# Side-chain changes in a minibinder against a DUF86 protein

The starting design is a 68-residue helical minibinder against a DUF86 domain-containing protein from a Bacteroidales bacterium.

Target: MREIVRDIDRLRHILEQIDLLTDLLPTLSYDSLDKDRVRYYGVVKMIEIIGEAAYKLTDEFVDIHGEVPWKVIRGMRHYLVHEYYQVSKEGLWDTLTVDLPELRPFIVKYINELTDK

Starting binder: MVEEAIRKLEELIEEVEPYVDLSPEVYEALESILRQIAEGAENFSEEMAAKARRYYRWGRLWLLLVRQ

Binder helix 3 lays Trp58, Leu61, Trp62 and Leu65 across a largely nonpolar patch around target Met76, while its Arg57 pairs with target Asp99. Helix 1 runs alongside, with Glu14 and Glu17 forming salt bridges to target Lys71 and Arg77.

All structures and outcomes here are computed, not measured. Every change is to the binder, and each variant is built on and compared with the baseline, the best design so far.

## 1. E10D + Y55W + W58I

Glu10 rests against target Lys71, Tyr55 touches Pro69 and hydrogen-bonds to the Gly66 backbone, and Trp58 sits among Pro69, Ile73, Met76, Asp99 and Leu100.

Together, the changes are predicted to render the binder far less potent. No reliable pose emerges. Isoleucine may be too small for the tryptophan's site, though its effect is not isolated.

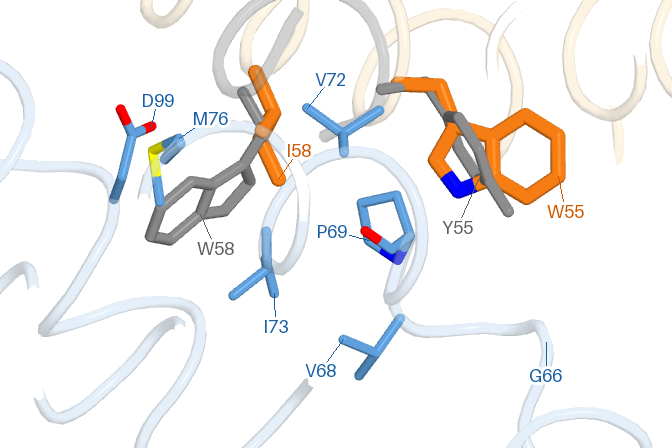
W58I and Y55W near target Pro69, Ile73 and Met76, with old side chains gray, new ones orange and target residues blue. Here and below, any dashes link polar atoms that lie close in one sampled model; the discussion ignores those that don't recur across predictions.

## 2. E14W + Y55E + L61V

Glu14 pairs with target Lys71, Tyr55 meets Gly66 and Pro69, and Leu61 lies against Met76, Gly91 and Thr95.

The model says these changes greatly weaken the interface, and it cannot place the binder with confidence. Removing a charge pair and shortening a nonpolar side chain could both contribute.

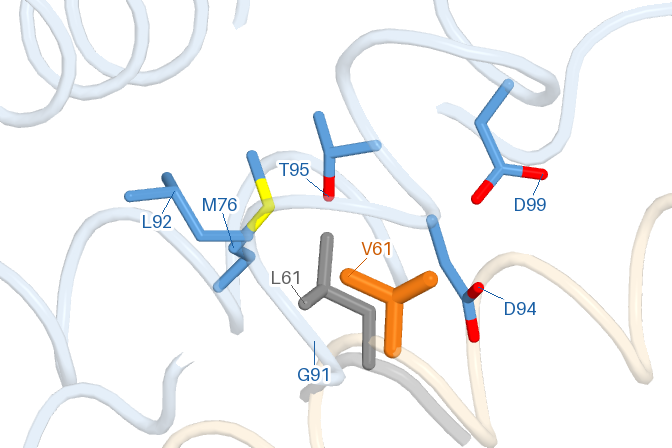
L61V beside target Met76, Gly91 and Thr95.

## 3. W58F + L61F + V66A

Trp58 and Leu61 share target Met76, and Val66 leans on target Tyr79.

This variant is flagged as probably indistinguishable from the baseline, which stays. Phe58 loses Met76 and Leu100, Phe61 adds Val87 and Leu92, and Ala66 still reaches Tyr79. Better packing at 61 may offset a loss at 58.

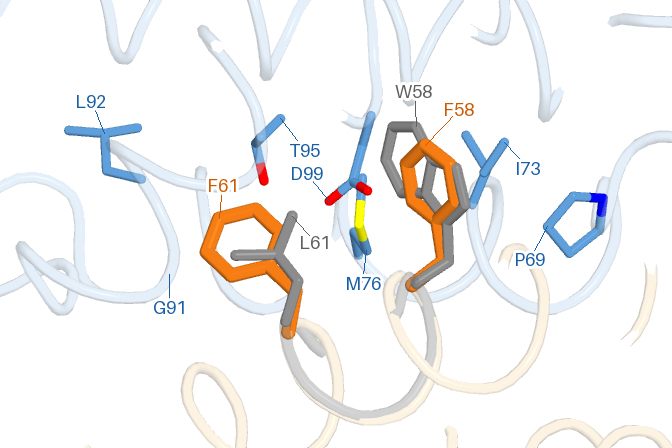
W58F and L61F among target Ile73, Met76 and Leu92.

## 4. Y55H + L61F + W62F

Tyr55 contacts target Gly66 and Pro69, Leu61 touches Met76, Gly91 and Thr95, and Trp62 covers Gly75, Met76 and Tyr79.

The combination is predicted to make the binder more potent and becomes the baseline. His55 keeps Pro69 but drops the hydrogen bond, Phe61 trades Thr95 for Val87, and Phe62 retains the tryptophan's partners. The phenyl rings may fit this nonpolar patch better, but no single change can be credited.

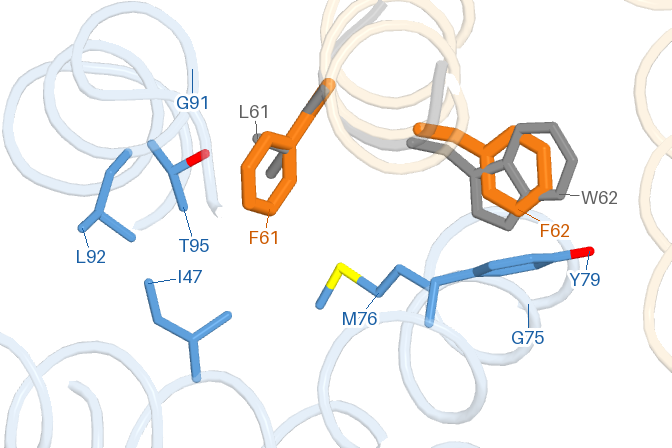
L61F and W62F around target Met76, Tyr79 and Gly91.

## 5. Y19W + R57E + L65P

Tyr19 makes a backbone hydrogen bond with target Tyr79, Arg57 pairs with Asp99, and Leu65 nestles against Met76, Leu80 and Val87.

According to the model, the interface becomes much weaker. Trp19 only grazes His82, Glu57 brings negative charge near Asp94 and Asp99, and Pro65 exchanges the leucine's partners for Tyr79. Repulsion and proline's tendency to distort helices are both plausible causes.

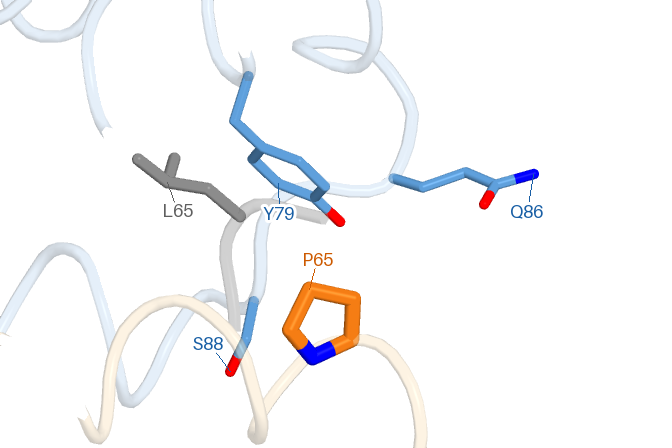
L65P near target Tyr79, Gln86 and Ser88, with the old binder laid onto the new pose.

## 6. E10W + L22M + G59L

Glu10 touches target Lys71, while Leu22, in a loop, and Gly59 only brush Tyr79 and Val72, respectively.

The prediction flags far looser binding, with no dependable pose. The modest original contacts do not explain this, though added bulk at 10 or 59 might crowd the interface.

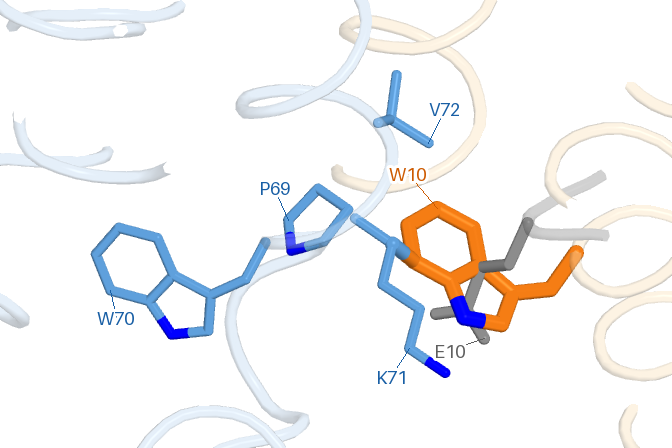
E10W beside target Trp70, Lys71 and Val72.

## 7. R54H + R57K + F61I

Arg54 hydrogen-bonds to the backbone of target Glu67 and lies against Pro69 and Phe106. Arg57 pairs with Asp99, and Phe61 contacts Met76, Val87 and Gly91.

These changes leave the binder much less potent in the model, and its placement is uncertain. Lysine preserves the charge at 57, but all three replacements have less reach, which may matter.

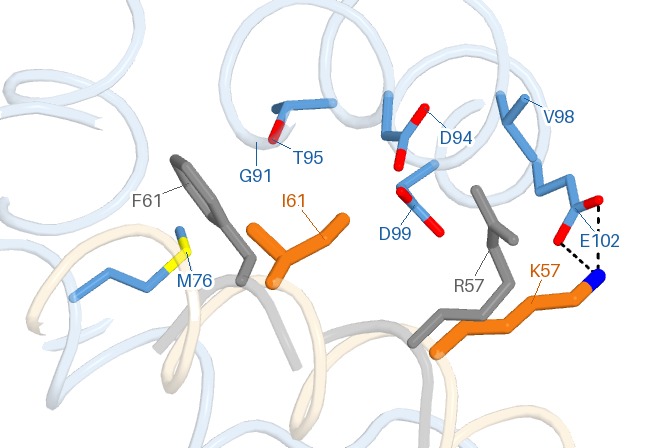
F61I and R57K near target Met76, Thr95 and Asp99.

## 8. V16I + E17L + R54K

Val16 and Glu17 form backbone hydrogen bonds with target Tyr79 and His78, respectively. Glu17 also pairs with Arg77, and Arg54 meets Glu67, Pro69 and Phe106.

The model reports a greatly weakened interface and no trustworthy pose. Leucine cannot form a salt bridge, and lysine lacks arginine's flat guanidinium group, so either loss could be responsible.

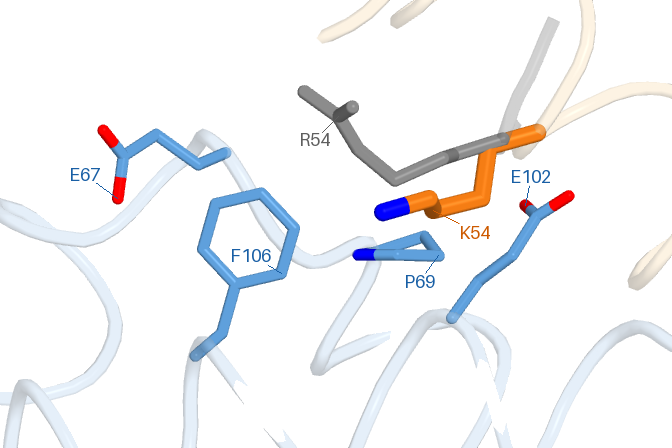
R54K among target Glu67, Pro69 and Phe106.

## 9. E17D + L22F + R57Y

Glu17 and Arg57 form salt bridges with target Arg77 and Asp99, while Leu22 skims Tyr79.

This variant is flagged as probably looser than the baseline. Phe22 now settles against Tyr79, but Asp17 and Tyr57 hardly touch the target. Losing both salt bridges likely outweighs the added packing, and aspartate may be too short to reach Arg77.

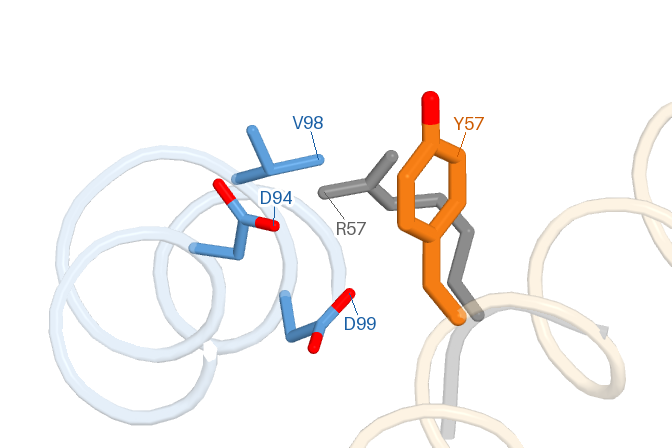
R57Y near target Asp94, Val98 and Asp99.

## 10. I13D + R54L + L65T

Ile13 sits against target Val72, Arg54 against Glu67, Pro69 and Phe106, and Leu65 against Met76, Leu80 and Val87.

The changes are expected to render the binder far less potent, and no convincing pose forms. Polar groups at two nonpolar contacts and the loss of the arginine's hydrogen bond could each be costly.

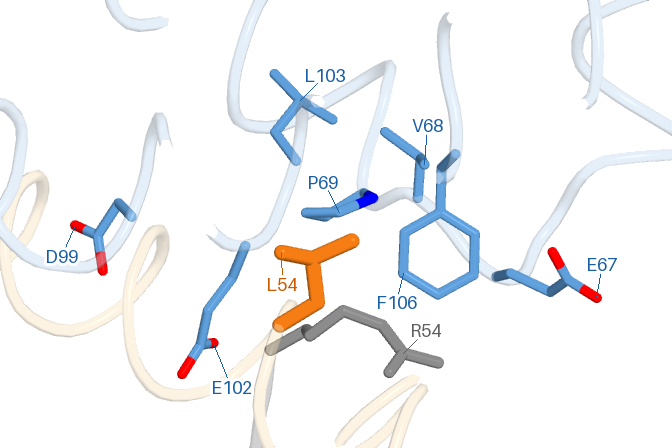
R54L beside target Glu67, Pro69 and Phe106.

## 11. E10N + I13V + L64Q

Glu10 touches target Lys71, Ile13 touches Val72, and Leu64 lies against Glu90.

The model says this set strengthens the interface, so it becomes the baseline. Asn10 and Val13 keep the same partners, Gln64 shifts to Ser88, and binder Phe62 gains target Val72. Glutamine may suit this polar edge better than leucine, although the changes are not tested separately.

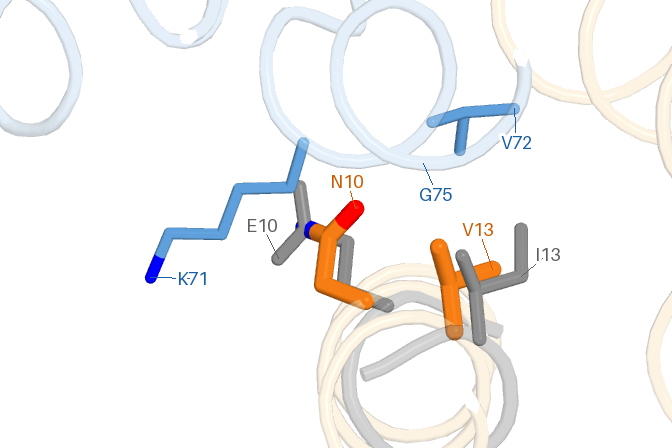
I13V and E10N near target Lys71, Val72 and Gly75.

## 12. V20Q + L65Y + V66T

Val20 rests on target His78 and His82, Leu65 on Met76, Leu80 and Val87, and Val66 on Tyr79.

The flag here is for probably looser binding than the baseline. Gln20 holds no lasting contact, Tyr65 keeps Val87 but swaps Met76 and Leu80 for Tyr79, and Thr66 only brushes the target. These sites may prefer compact nonpolar side chains.

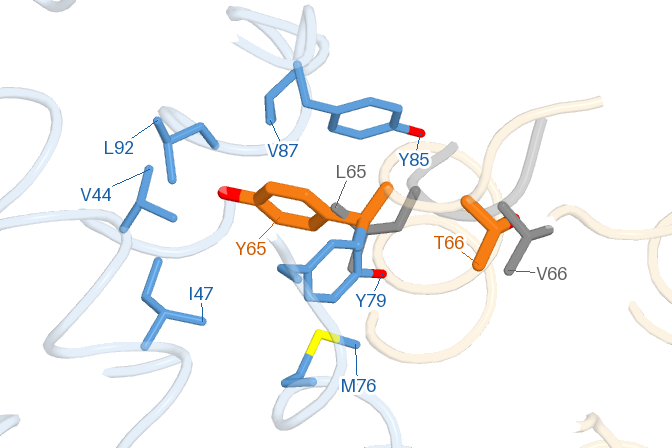
L65Y and V66T near target Met76, Tyr79 and Val87.

## 13. L22H

Leu22, in the loop after helix 1, makes only glancing contact with target Tyr79.

L22H is predicted to render the binder much more potent and is carried into the baseline. His22 lies against Tyr79 and Glu83. Nearby, backbone hydrogen bonds from binder Val16 and Tyr19 disappear, while binder Val20 gains Tyr79 and Glu17 regains a hydrogen bond to His78. A polar side chain that reaches Tyr79 may help the whole loop seat better.

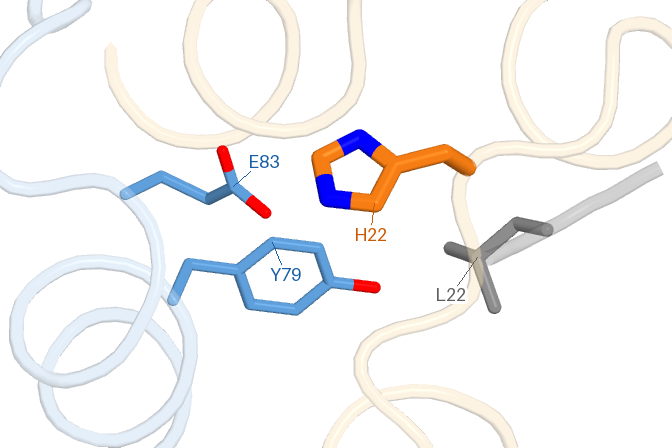
L22H beside target Tyr79 and Glu83.

## 14. E17V + W58F + V66A

Glu17 engages target Gly75, Arg77 and His78. Trp58 contacts Pro69, Ile73, Met76, Thr95, Asp99 and Leu100, and Val66 touches Tyr79.

The model finds the interface greatly weakened. Val17 and Ala66 touch only Tyr79, and Phe58 keeps just Pro69, Ile73 and Asp99. The lost polar contacts at 17 and reduced packing at 58 probably both contribute.

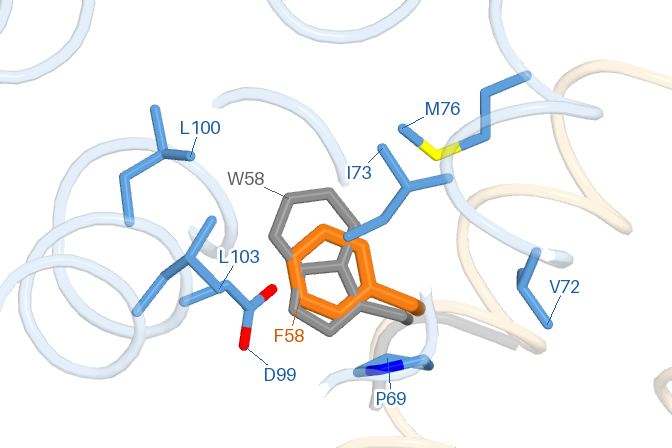
W58F among target Pro69, Ile73, Met76 and Leu100.

## 15. W58F

Here only Trp58 changes, in its site stretching from target Pro69 and Met76 to Thr95 and Leu100.

W58F is flagged as probably far looser than the baseline. Phe58 loses Thr95 and Leu100, and the loop contacts around Tyr79 rearrange. The smaller ring appears to underfill the site. In variant 3, the accompanying changes or the different baseline may have masked this cost.

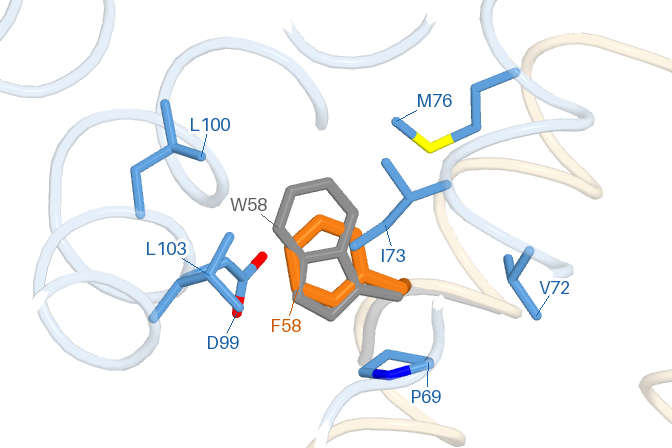
W58F with target Ile73, Met76, Asp99 and Leu100.

## 16. I37V + N43D + Q64P

Ile37 and Asn43, on helix 2, make no persistent target contact. In the current baseline, Gln64 hydrogen-bonds to target Ser88 and the Gly91 backbone.

Predicted potency falls sharply, and no reliable pose remains. Proline cannot make the glutamine's hydrogen bonds and may bend helix 3, though the other changes could also disturb the fold.

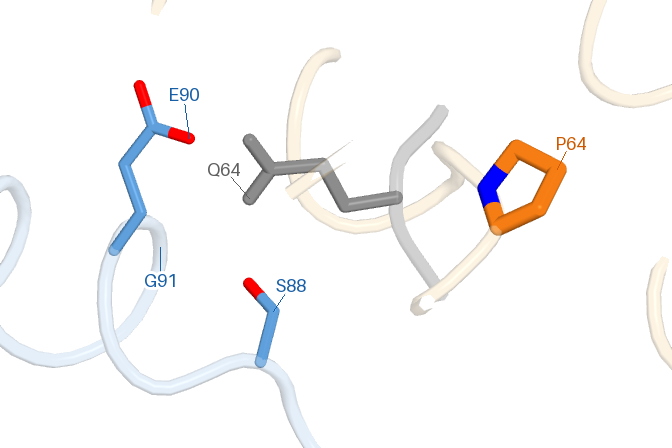
Q64P near target Ser88, Glu90 and Gly91, with the variant laid onto the earlier design's pose.

## 17. E17R

Glu17 lies over target Gly75, hydrogen-bonds to His78 and pairs with Arg77.

The model says E17R severely weakens the interface, leaving the binder without a clear placement. The likely reason is that a long, positive side chain now faces Arg77, turning attraction into repulsion.

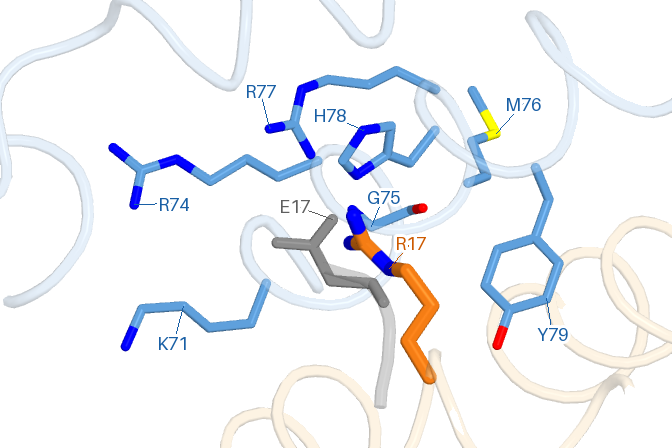
E17R near target Arg74, Arg77 and His78, with the variant laid onto the earlier design's pose.

## 18. D21M + R54D + G59W

Asp21 has a backbone hydrogen bond with target Tyr79, Arg54 meets Glu67, Pro69 and Phe106, and Gly59 just grazes Val72.

This variant is flagged as probably much looser, with no credible pose. Aspartate may be repelled by target Glu67 and Glu102, and tryptophan may not fit where glycine sat.

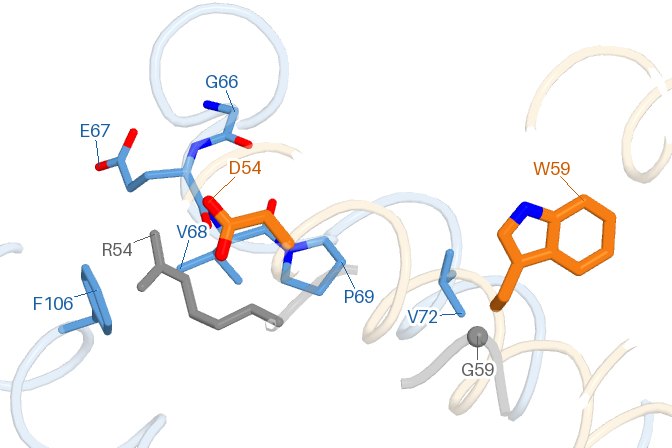
R54D and G59W near target Glu67, Val72 and Phe106, with the variant laid onto the earlier design's pose.

## 19. H22E

His22 rests against target Tyr79 and Glu83.

H22E is predicted to leave the binder neither more nor less potent, so the baseline keeps histidine. Glu22 holds Tyr79 but loses Glu83, suggesting that neither the ring nor the Glu83 contact is essential.

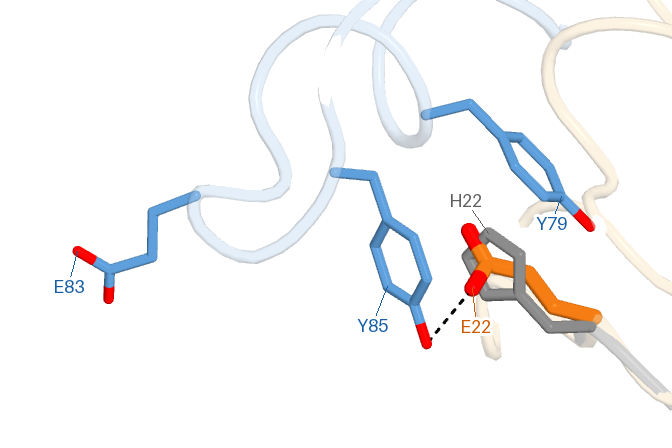
H22E near target Tyr79, Glu83 and Tyr85.

## The resulting design

The best design is variant 13, which carries E10N + I13V + L22H + Y55H + L61F + W62F + L64Q. Its interface is confidently modelled, and it is predicted to bind far better than the start.

Final binder: MVEEAIRKLNELVEEVEPYVDHSPEVYEALESILRQIAEGAENFSEEMAAKARRHYRWGRFFLQLVRQ

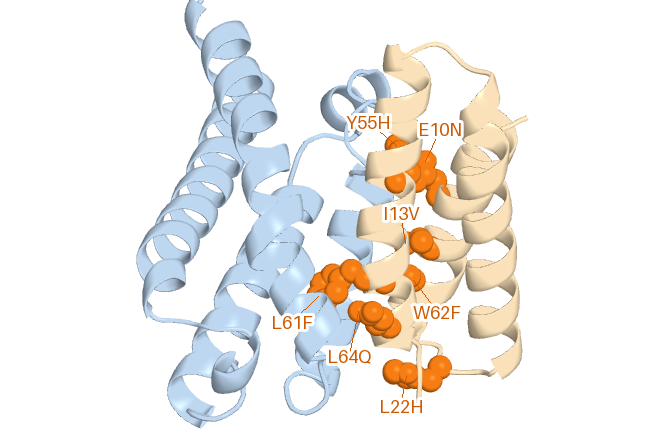
The final complex, with the target pale blue, the binder pale orange and side chains that differ from the start as orange spheres.

## What the predictions favor

The predictions favor close nonpolar packing around target Met76. Binder Trp58 is the best-supported anchor, with Phe61, Phe62 and Leu65 extending the patch toward target Tyr79 and Val87.

Around it, they favor complementary charges, with binder Glu17 facing target Arg77, Glu14 facing Lys71 and Arg57 facing Asp99. Binder Arg54 also seems worth keeping, although it is only ever replaced alongside other changes. At 22, histidine or glutamate reaching target Tyr79 does better than leucine, and glutamine at 64 appears to suit the edge by target Ser88.

The clearest things to avoid are a smaller ring at 58 and a positive charge at 17. Combined changes also argue, less directly, against acids at 54 or 57, bulk at 59, polar groups at 13 or 65, and proline in helix 3.